Designing a nanobody against ribosomal protein uL23

The target was bacterial uL23, a protein of the large ribosomal subunit.

Target sequence: MKLAVILKRAILTERSVRATPAGVYTFEVDPAATKGEIGAAVERLFKVKVVRVRTAMLEGKTKRVGRLKREITGSRRKKASVRLAPGQTIALFQTEGEGKV

Starting nanobody: EVQLAESGGGLVEPGGSLRLSCAASGRTIRFLVMGWGRQAPGKQRELVATINANGNTDYVDSVKGRFTISRDNAKNTVYLQMNSLKPEDTAVYYCNASGIDARGNIIDSWGQGTQVTVSS

The site spanned the target's Leu7–Leu12 stretch and Phe27, a helical patch at Leu45 and Phe46 with neighboring Lys47, and loop residues from Gly87 onward, including Phe93. Residues are numbered sequentially along each chain, without an antibody scheme. All structures and substitution effects came from computational prediction, not measurement.

1. Leu32→Phe + Val33→Ile + Gly104→Ser greatly weakened predicted binding. In the starting binder, CDR1 residue Leu32 rested on target Phe93 and Val33 on target Phe46 and Lys47, while Gly104 in CDR3 formed a backbone hydrogen bond with target Ala10. The variant could not be placed reliably, and any of these enlargements might have contributed. The starting design stayed.

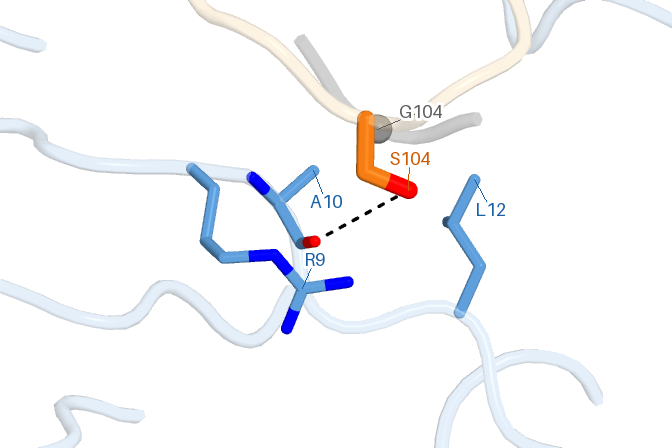
Gly104→Ser near target Arg9, Ala10 and Leu12, with old side chains gray, new ones orange and target residues blue. Throughout, dashed lines are the polar contacts of just the one model drawn; the description keeps to bonds found in a majority of the models.

2. With Phe31→Thr + Asp101→Val, the binder ended up stronger in the prediction, and both were carried forward. Both old residues had touched target Phe93; Thr31 only grazed it and Ala91, and Val101 had no consistent partner. Binder Ala102 lost target Phe93, and binder Arg103 its salt bridge to target Glu96. However, binder Ile100 gained target Ile90, and binder Leu47 reached target Lys47, so the benefit may have come from resettling of the interface.

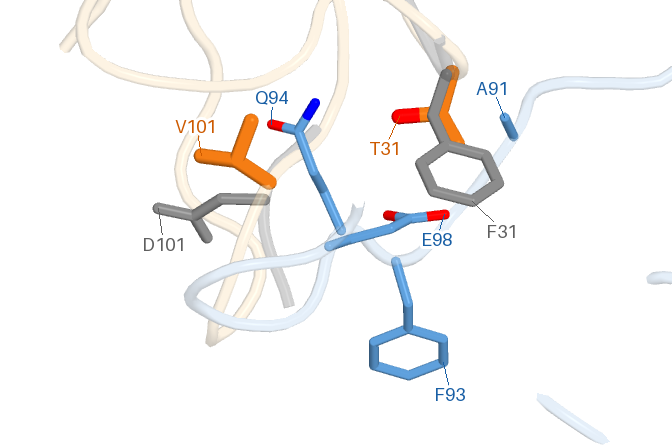
Phe31→Thr + Asp101→Val with target Ala91, Phe93, Gln94 and Glu98.

3. The Val33→Leu + Val101→Asp variant was predicted to bind far worse and was dropped. Binder Val33 had lain against target Phe46 and Lys47, whereas Val101 had no regular contact to lose. No dependable pose emerged, and the old contacts did not explain so large a decline.

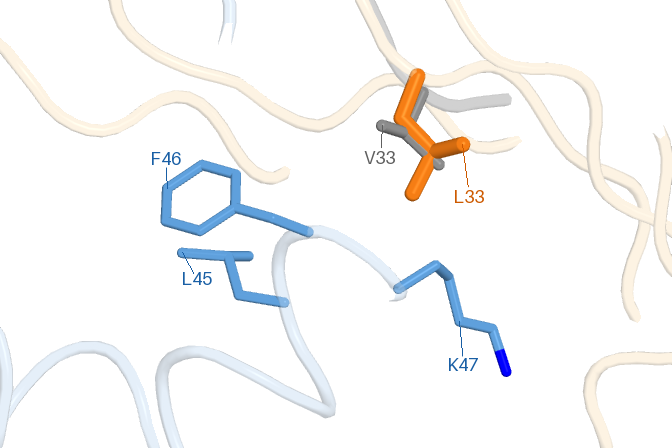
Val33→Leu beside target Leu45, Phe46 and Lys47.

4. With Gly104→Arg + Ile107→Trp, expected affinity fell sharply, and the pair was discarded. Binder Ile107 had only brushed target Leu45, but Gly104 held the backbone bond to target Ala10. Glycine permits close approaches and backbone angles that other residues resist, so arginine may have disturbed that pairing. The variant's position was uncertain, and the bulky tryptophan could also have been responsible.

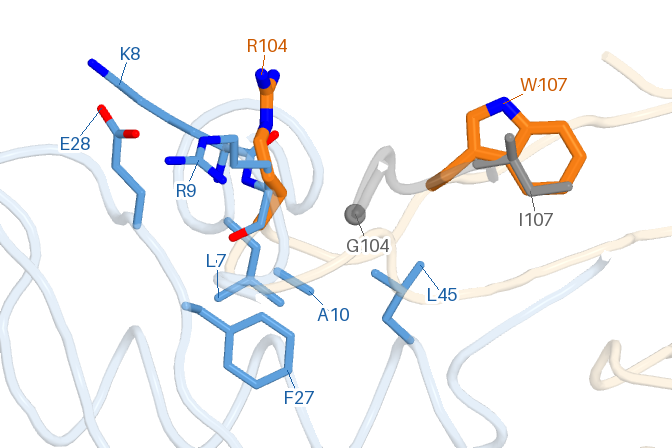
Gly104→Arg + Ile107→Trp, overlaid on the earlier design's pose, near target Arg9, Ala10 and Leu45.

5. Swapping in Thr28→Met + Gly104→Ile left a much weaker predicted binder, which was set aside. Binder Thr28 had no lasting target contact at this stage, making the loss of glycine opposite target Ala10 the likelier cause. Isoleucine branches close to the backbone and is especially restrictive, though no trustworthy pose was available to confirm this reading.

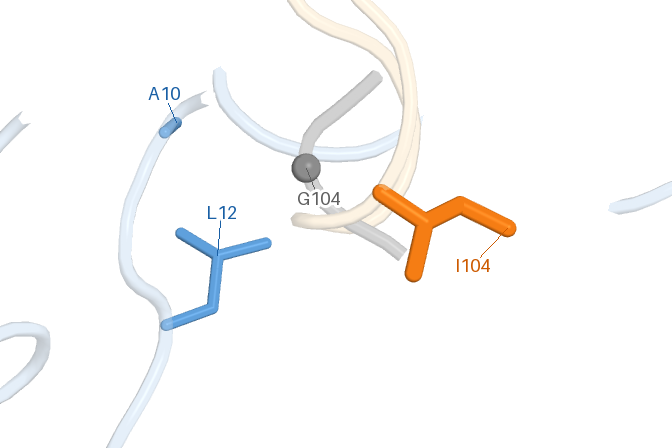
Gly104→Ile, overlaid on the earlier design's pose, with target Ala10 and Leu12.

6. The consequence of Ser98→Arg + Gly104→Leu was far weaker modelled binding, so neither was kept. Binder Ser98 had touched target Leu45 and hydrogen-bonded to its backbone. The variant found no convincing placement, which fitted a need for glycine opposite target Ala10 and said little about arginine itself.

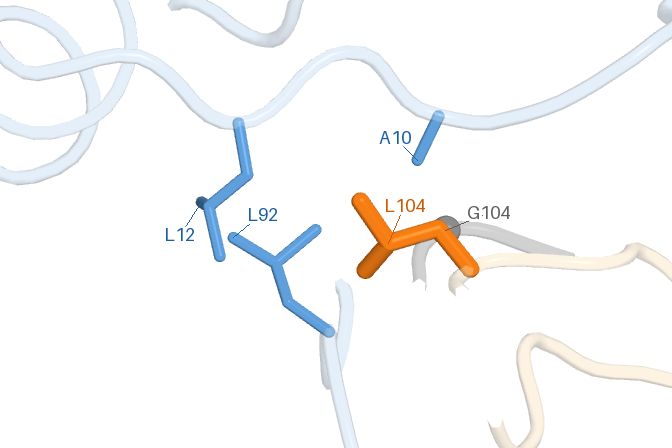
Gly104→Leu near target Ala10, Leu12 and Leu92.

7. Given Ile106→Gln + Asp108→Trp, the binder ended up much weaker in the prediction, and the best design so far stood. Binder Ile106 had nestled among target Leu7, Arg9, Phe27, Leu45 and Phe46, with Asp108 also against Leu45. Polar glutamine plausibly suited this largely hydrophobic patch poorly, and tryptophan may have crowded its edge. The pose was too uncertain to separate the two.

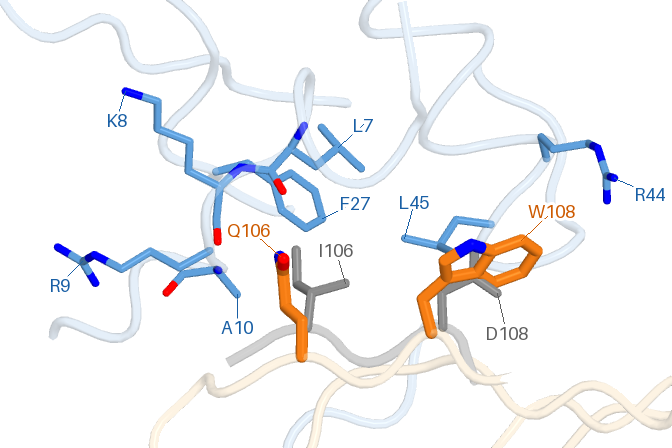
Ile106→Gln + Asp108→Trp, overlaid on the earlier design's pose, with target Leu7, Arg9, Phe27 and Leu45.

8. The Ala102→Leu + Gly104→Leu variant was expected to bind far worse and was rejected. Binder Ala102 had no stable partner, so the direct contact at stake was again Gly104's bond to target Ala10. The complex was poorly defined, as it had been whenever that glycine was replaced.

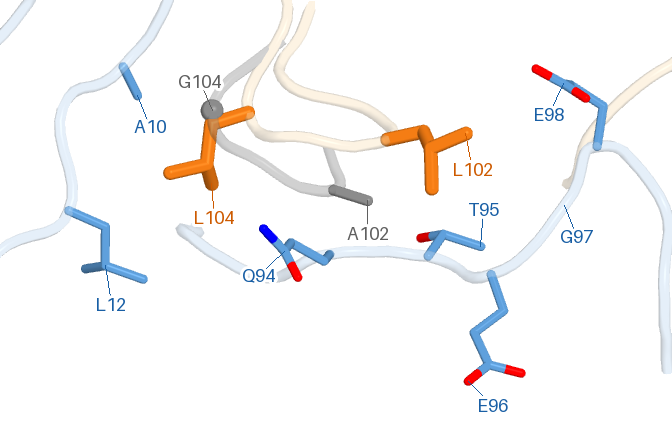
Ala102→Leu + Gly104→Leu near target Ala10, Leu12, Thr95 and Glu96.

9. With Arg30→Phe + Ile106→Val + Ile107→Phe, predicted affinity dropped steeply, and none was retained. Binder Arg30 and Ile107 had contributed little contact, unlike Ile106. Valine is hydrophobic but shorter, and may have underfilled the patch around target Leu7 and Phe27. Without a credible pose, neither new phenylalanine could be ruled out.

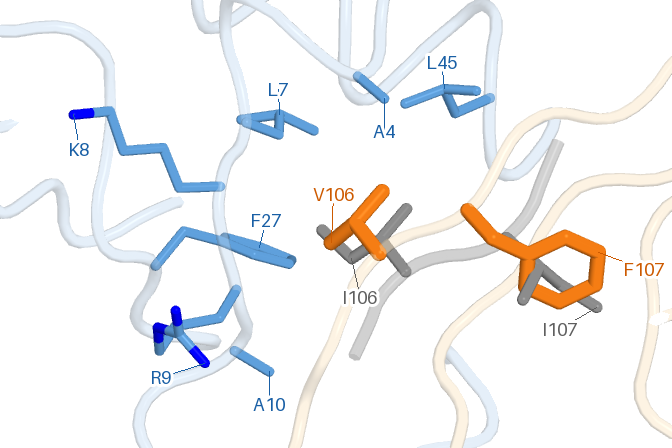
Ile106→Val + Ile107→Phe with target Leu7, Arg9, Phe27 and Leu45.

10. Swapping in Thr31→Ile + Asn54→Lys gave a stronger predicted binder, which became the best design so far. Binder Ile31 lightly touched target Ala91, Leu92 and Gln94, where threonine had skimmed Ala91 and Phe93. In CDR2, Lys54 grazed target Thr89 as asparagine had. A nonpolar residue may have suited the Ala91–Leu92 surface, but such faint contacts did not clearly explain the gain.

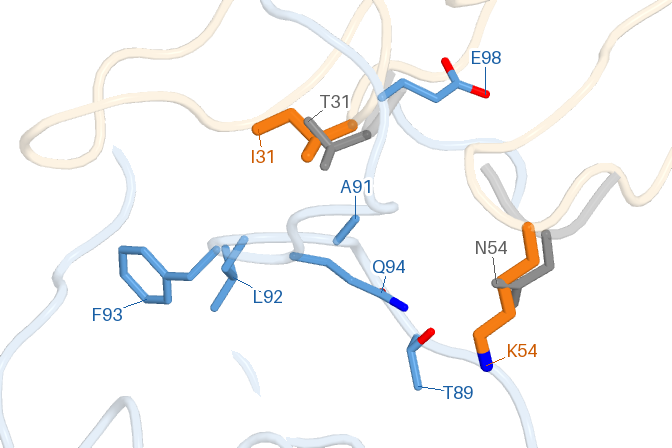
Thr31→Ile + Asn54→Lys with target Thr89, Ala91, Leu92 and Phe93.

11. Arg30→Ala + Val33→Ile + Gly104→Arg severely weakened computed binding and was not adopted. Binder Arg30 had only skirted target Gln94, Thr95 and Glu98, while Val33 met target Phe46 and Lys47, and Gly104 paired with target Ala10. No reliable arrangement was found. Losing the glycine was again a suspect, although Ile33 had also featured in trial 1.

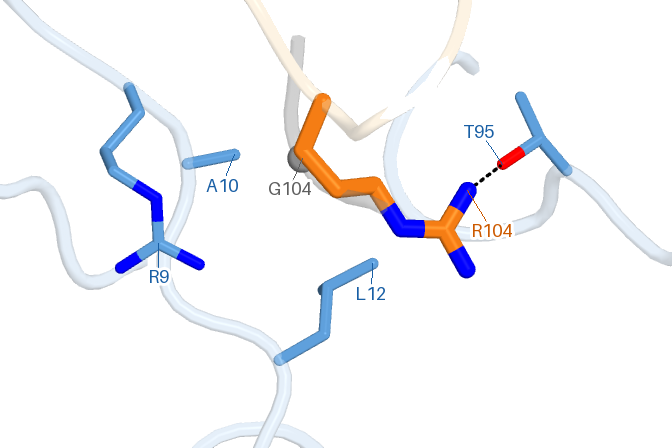
Gly104→Arg near target Arg9, Ala10, Leu12 and Thr95.

12. With Val33→Leu + Val101→Asp on this newer background, the binder ended up far weaker in the prediction, and the pair was dropped. Binder Val33 had still adjoined target Phe46 and Lys47, and Val101 had just reached target Leu12. As in trial 3, the pose was unresolved and the contacts offered no clear reason.

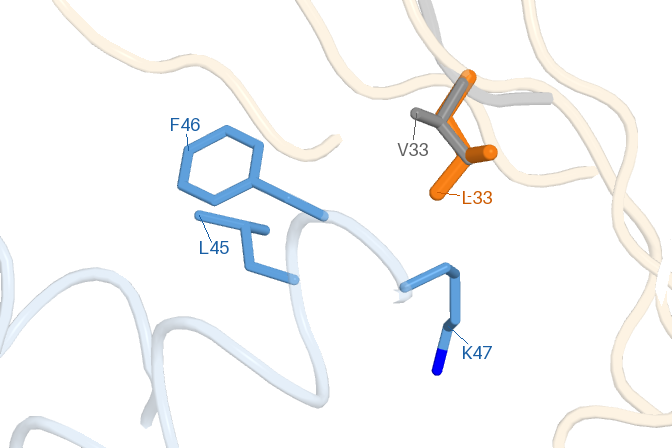
Val33→Leu, overlaid on the earlier design's pose, beside target Leu45, Phe46 and Lys47.

13. The Val33→Phe + Gly99→Arg variant was predicted to bind much worse and was discarded. Binder Val33 and, marginally, Gly99 had both faced target Phe46. An aromatic ring and a long charged chain together may have overfilled that space, though the variant could not be positioned well enough to tell.

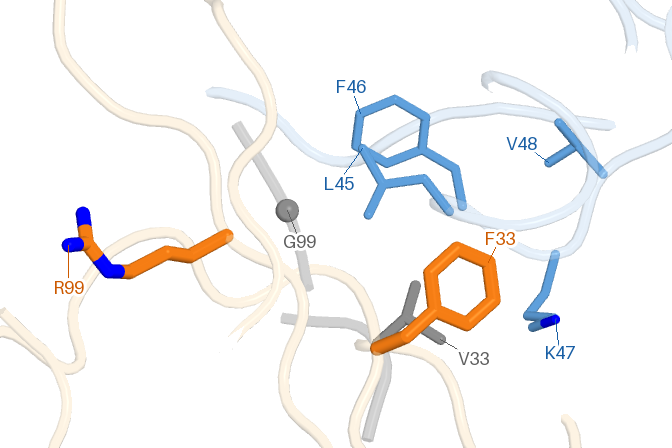
Val33→Phe + Gly99→Arg, overlaid on the earlier design's pose, with target Leu45, Phe46, Lys47 and Val48.

14. With Ile106→Ala + Asp108→Glu, expected affinity decreased heavily, leaving the best design so far unchanged. Binder Ile106 had covered target Leu7, Arg9, Phe27 and Phe46, and Asp108 had met target Leu45. The pose became indeterminate. Because glutamate kept the charge while alanine removed most of a side chain, lost hydrophobic packing seemed the more probable cause.

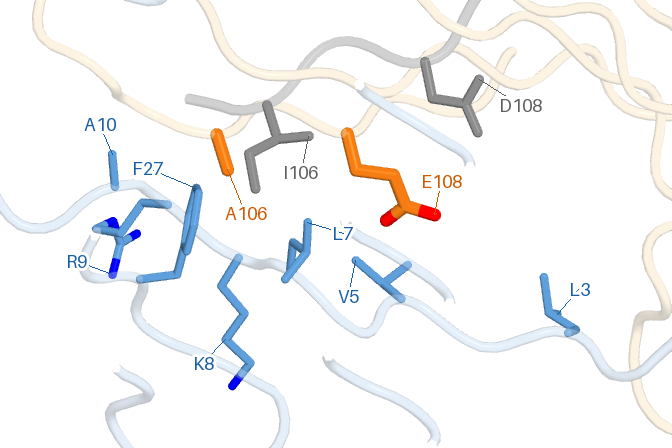
Ile106→Ala + Asp108→Glu near target Leu7, Arg9 and Phe27.

15. Swapping in Arg30→Ser + Val33→Leu + Ser98→Arg produced a stronger predicted binder, and all three were kept. Binder Leu33 preserved the contacts with target Phe46 and Lys47, and Arg98 both the packing and the backbone bond at target Leu45. Ser30 gave up arginine's faint contacts, and binder Leu47 left target Lys47. Meanwhile, binder Arg27 gained contact with target Phe93 and Gly99 and a hydrogen bond to target Glu98's backbone, perhaps explaining the improvement. Leu33 and Arg98, previously seen only in rejected variants, were thus tolerated in this combination.

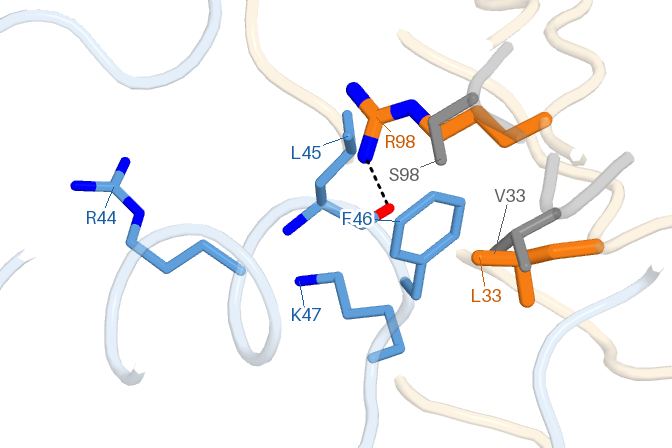
Val33→Leu + Ser98→Arg with target Arg44, Leu45, Phe46 and Lys47.

16. The consequence of Val101→Asp + Arg103→Asn was stronger modelled binding, and both were carried forward. Binder Asp101 grazed target Leu12 and Phe93, as valine had, and also Leu92. Asn103 gave up the salt bridge to target Glu96, which had re-formed. Binder Arg27 lost target Gly99, and binder Ala102 a backbone bond to target Phe93, but binder Ile31 settled onto target Ala91 and binder Ile107 onto Phe93. This hydrophobic packing may have outweighed the losses. Leu33 and Asp101 now coexisted, suggesting that their effect depended on the surrounding sequence.

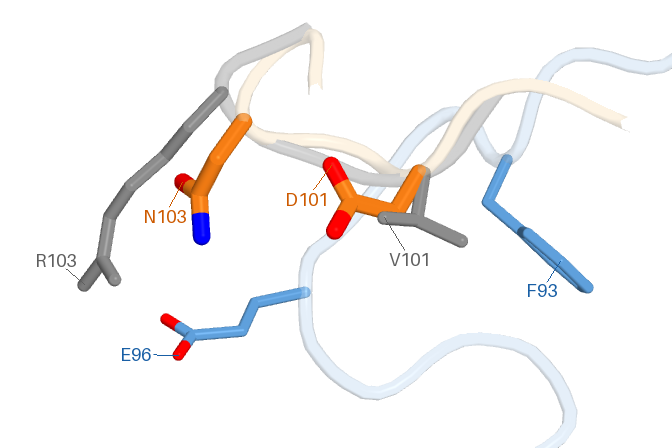
Val101→Asp + Arg103→Asn with target Phe93 and Glu96.

17. Given Thr28→Phe + Arg98→His, the binder ended up far weaker in the prediction, and both were rejected. Binder Thr28 had lain against target Gly99, bonded backbone to backbone, and Arg98 had engaged target Leu45. Rigid rings may have fitted these spots poorly, but the variant had no well-supported pose to show which mattered.

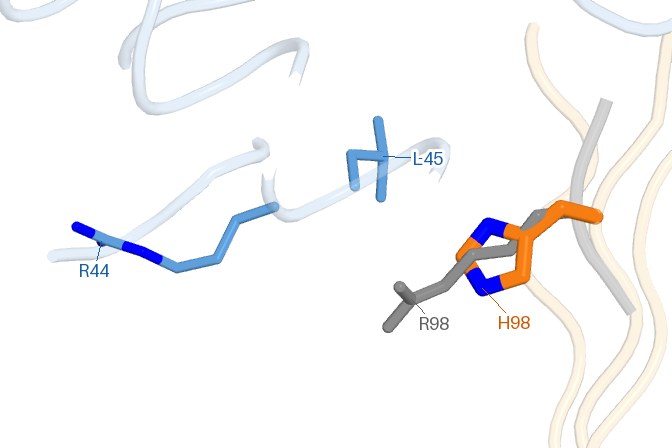
Arg98→His, overlaid on the earlier design's pose, beside target Arg44 and Leu45.

The overall best design came from trial 16. It had a confidently modelled interface and was predicted to bind far better than the start, differing by Arg30→Ser + Phe31→Ile + Val33→Leu + Asn54→Lys + Ser98→Arg + Arg103→Asn.

Final nanobody: EVQLAESGGGLVEPGGSLRLSCAASGRTISILLMGWGRQAPGKQRELVATINAKGNTDYVDSVKGRFTISRDNAKNTVYLQMNSLKPEDTAVYYCNARGIDANGNIIDSWGQGTQVTVSS

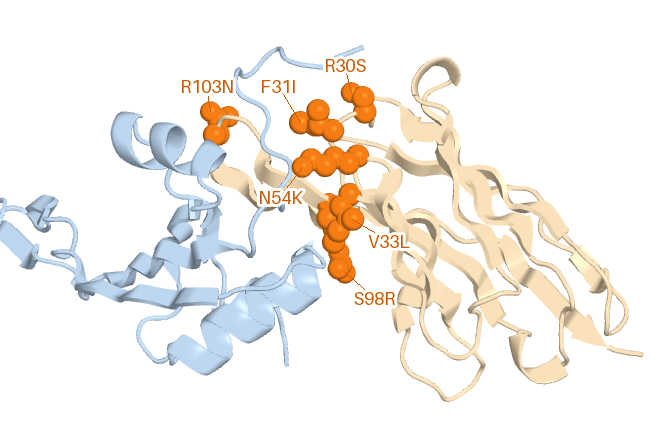
The final complex, with the target pale blue, the binder pale orange and side chains that differ from the start as orange spheres.

The predictions favored hydrophobic packing combined with hydrogen bonds to the target's backbone. In CDR3, binder Ile100, never varied, contacted target Ala10, Phe27, Phe46, Ile90 and Leu92 and bonded to the backbones of Ala91 and Phe93. Binder Gly104 paired with target Ala10, and binder Ile106 rested against target Leu7 and Arg9. Nonpolar binder residues Ile31, Leu32 and Ile107 gathered around target Phe93. At target Leu45–Lys47, the favored designs used valine or leucine at binder position 33 and a hydrogen-bond donor, serine or arginine, at 98. Binder Gly26, Arg27 and Thr28 held the target's tail through its backbone, as binder Lys54 did at target Gly87, while the salt bridge to target Glu96 appeared dispensable.

The predictions argued against any side chain at binder position 104, smaller or polar residues at 106 and, more tentatively, isoleucine at 33 or rings at 28, 33 and 98. Every trial combined substitutions, so these preferences remained inferences.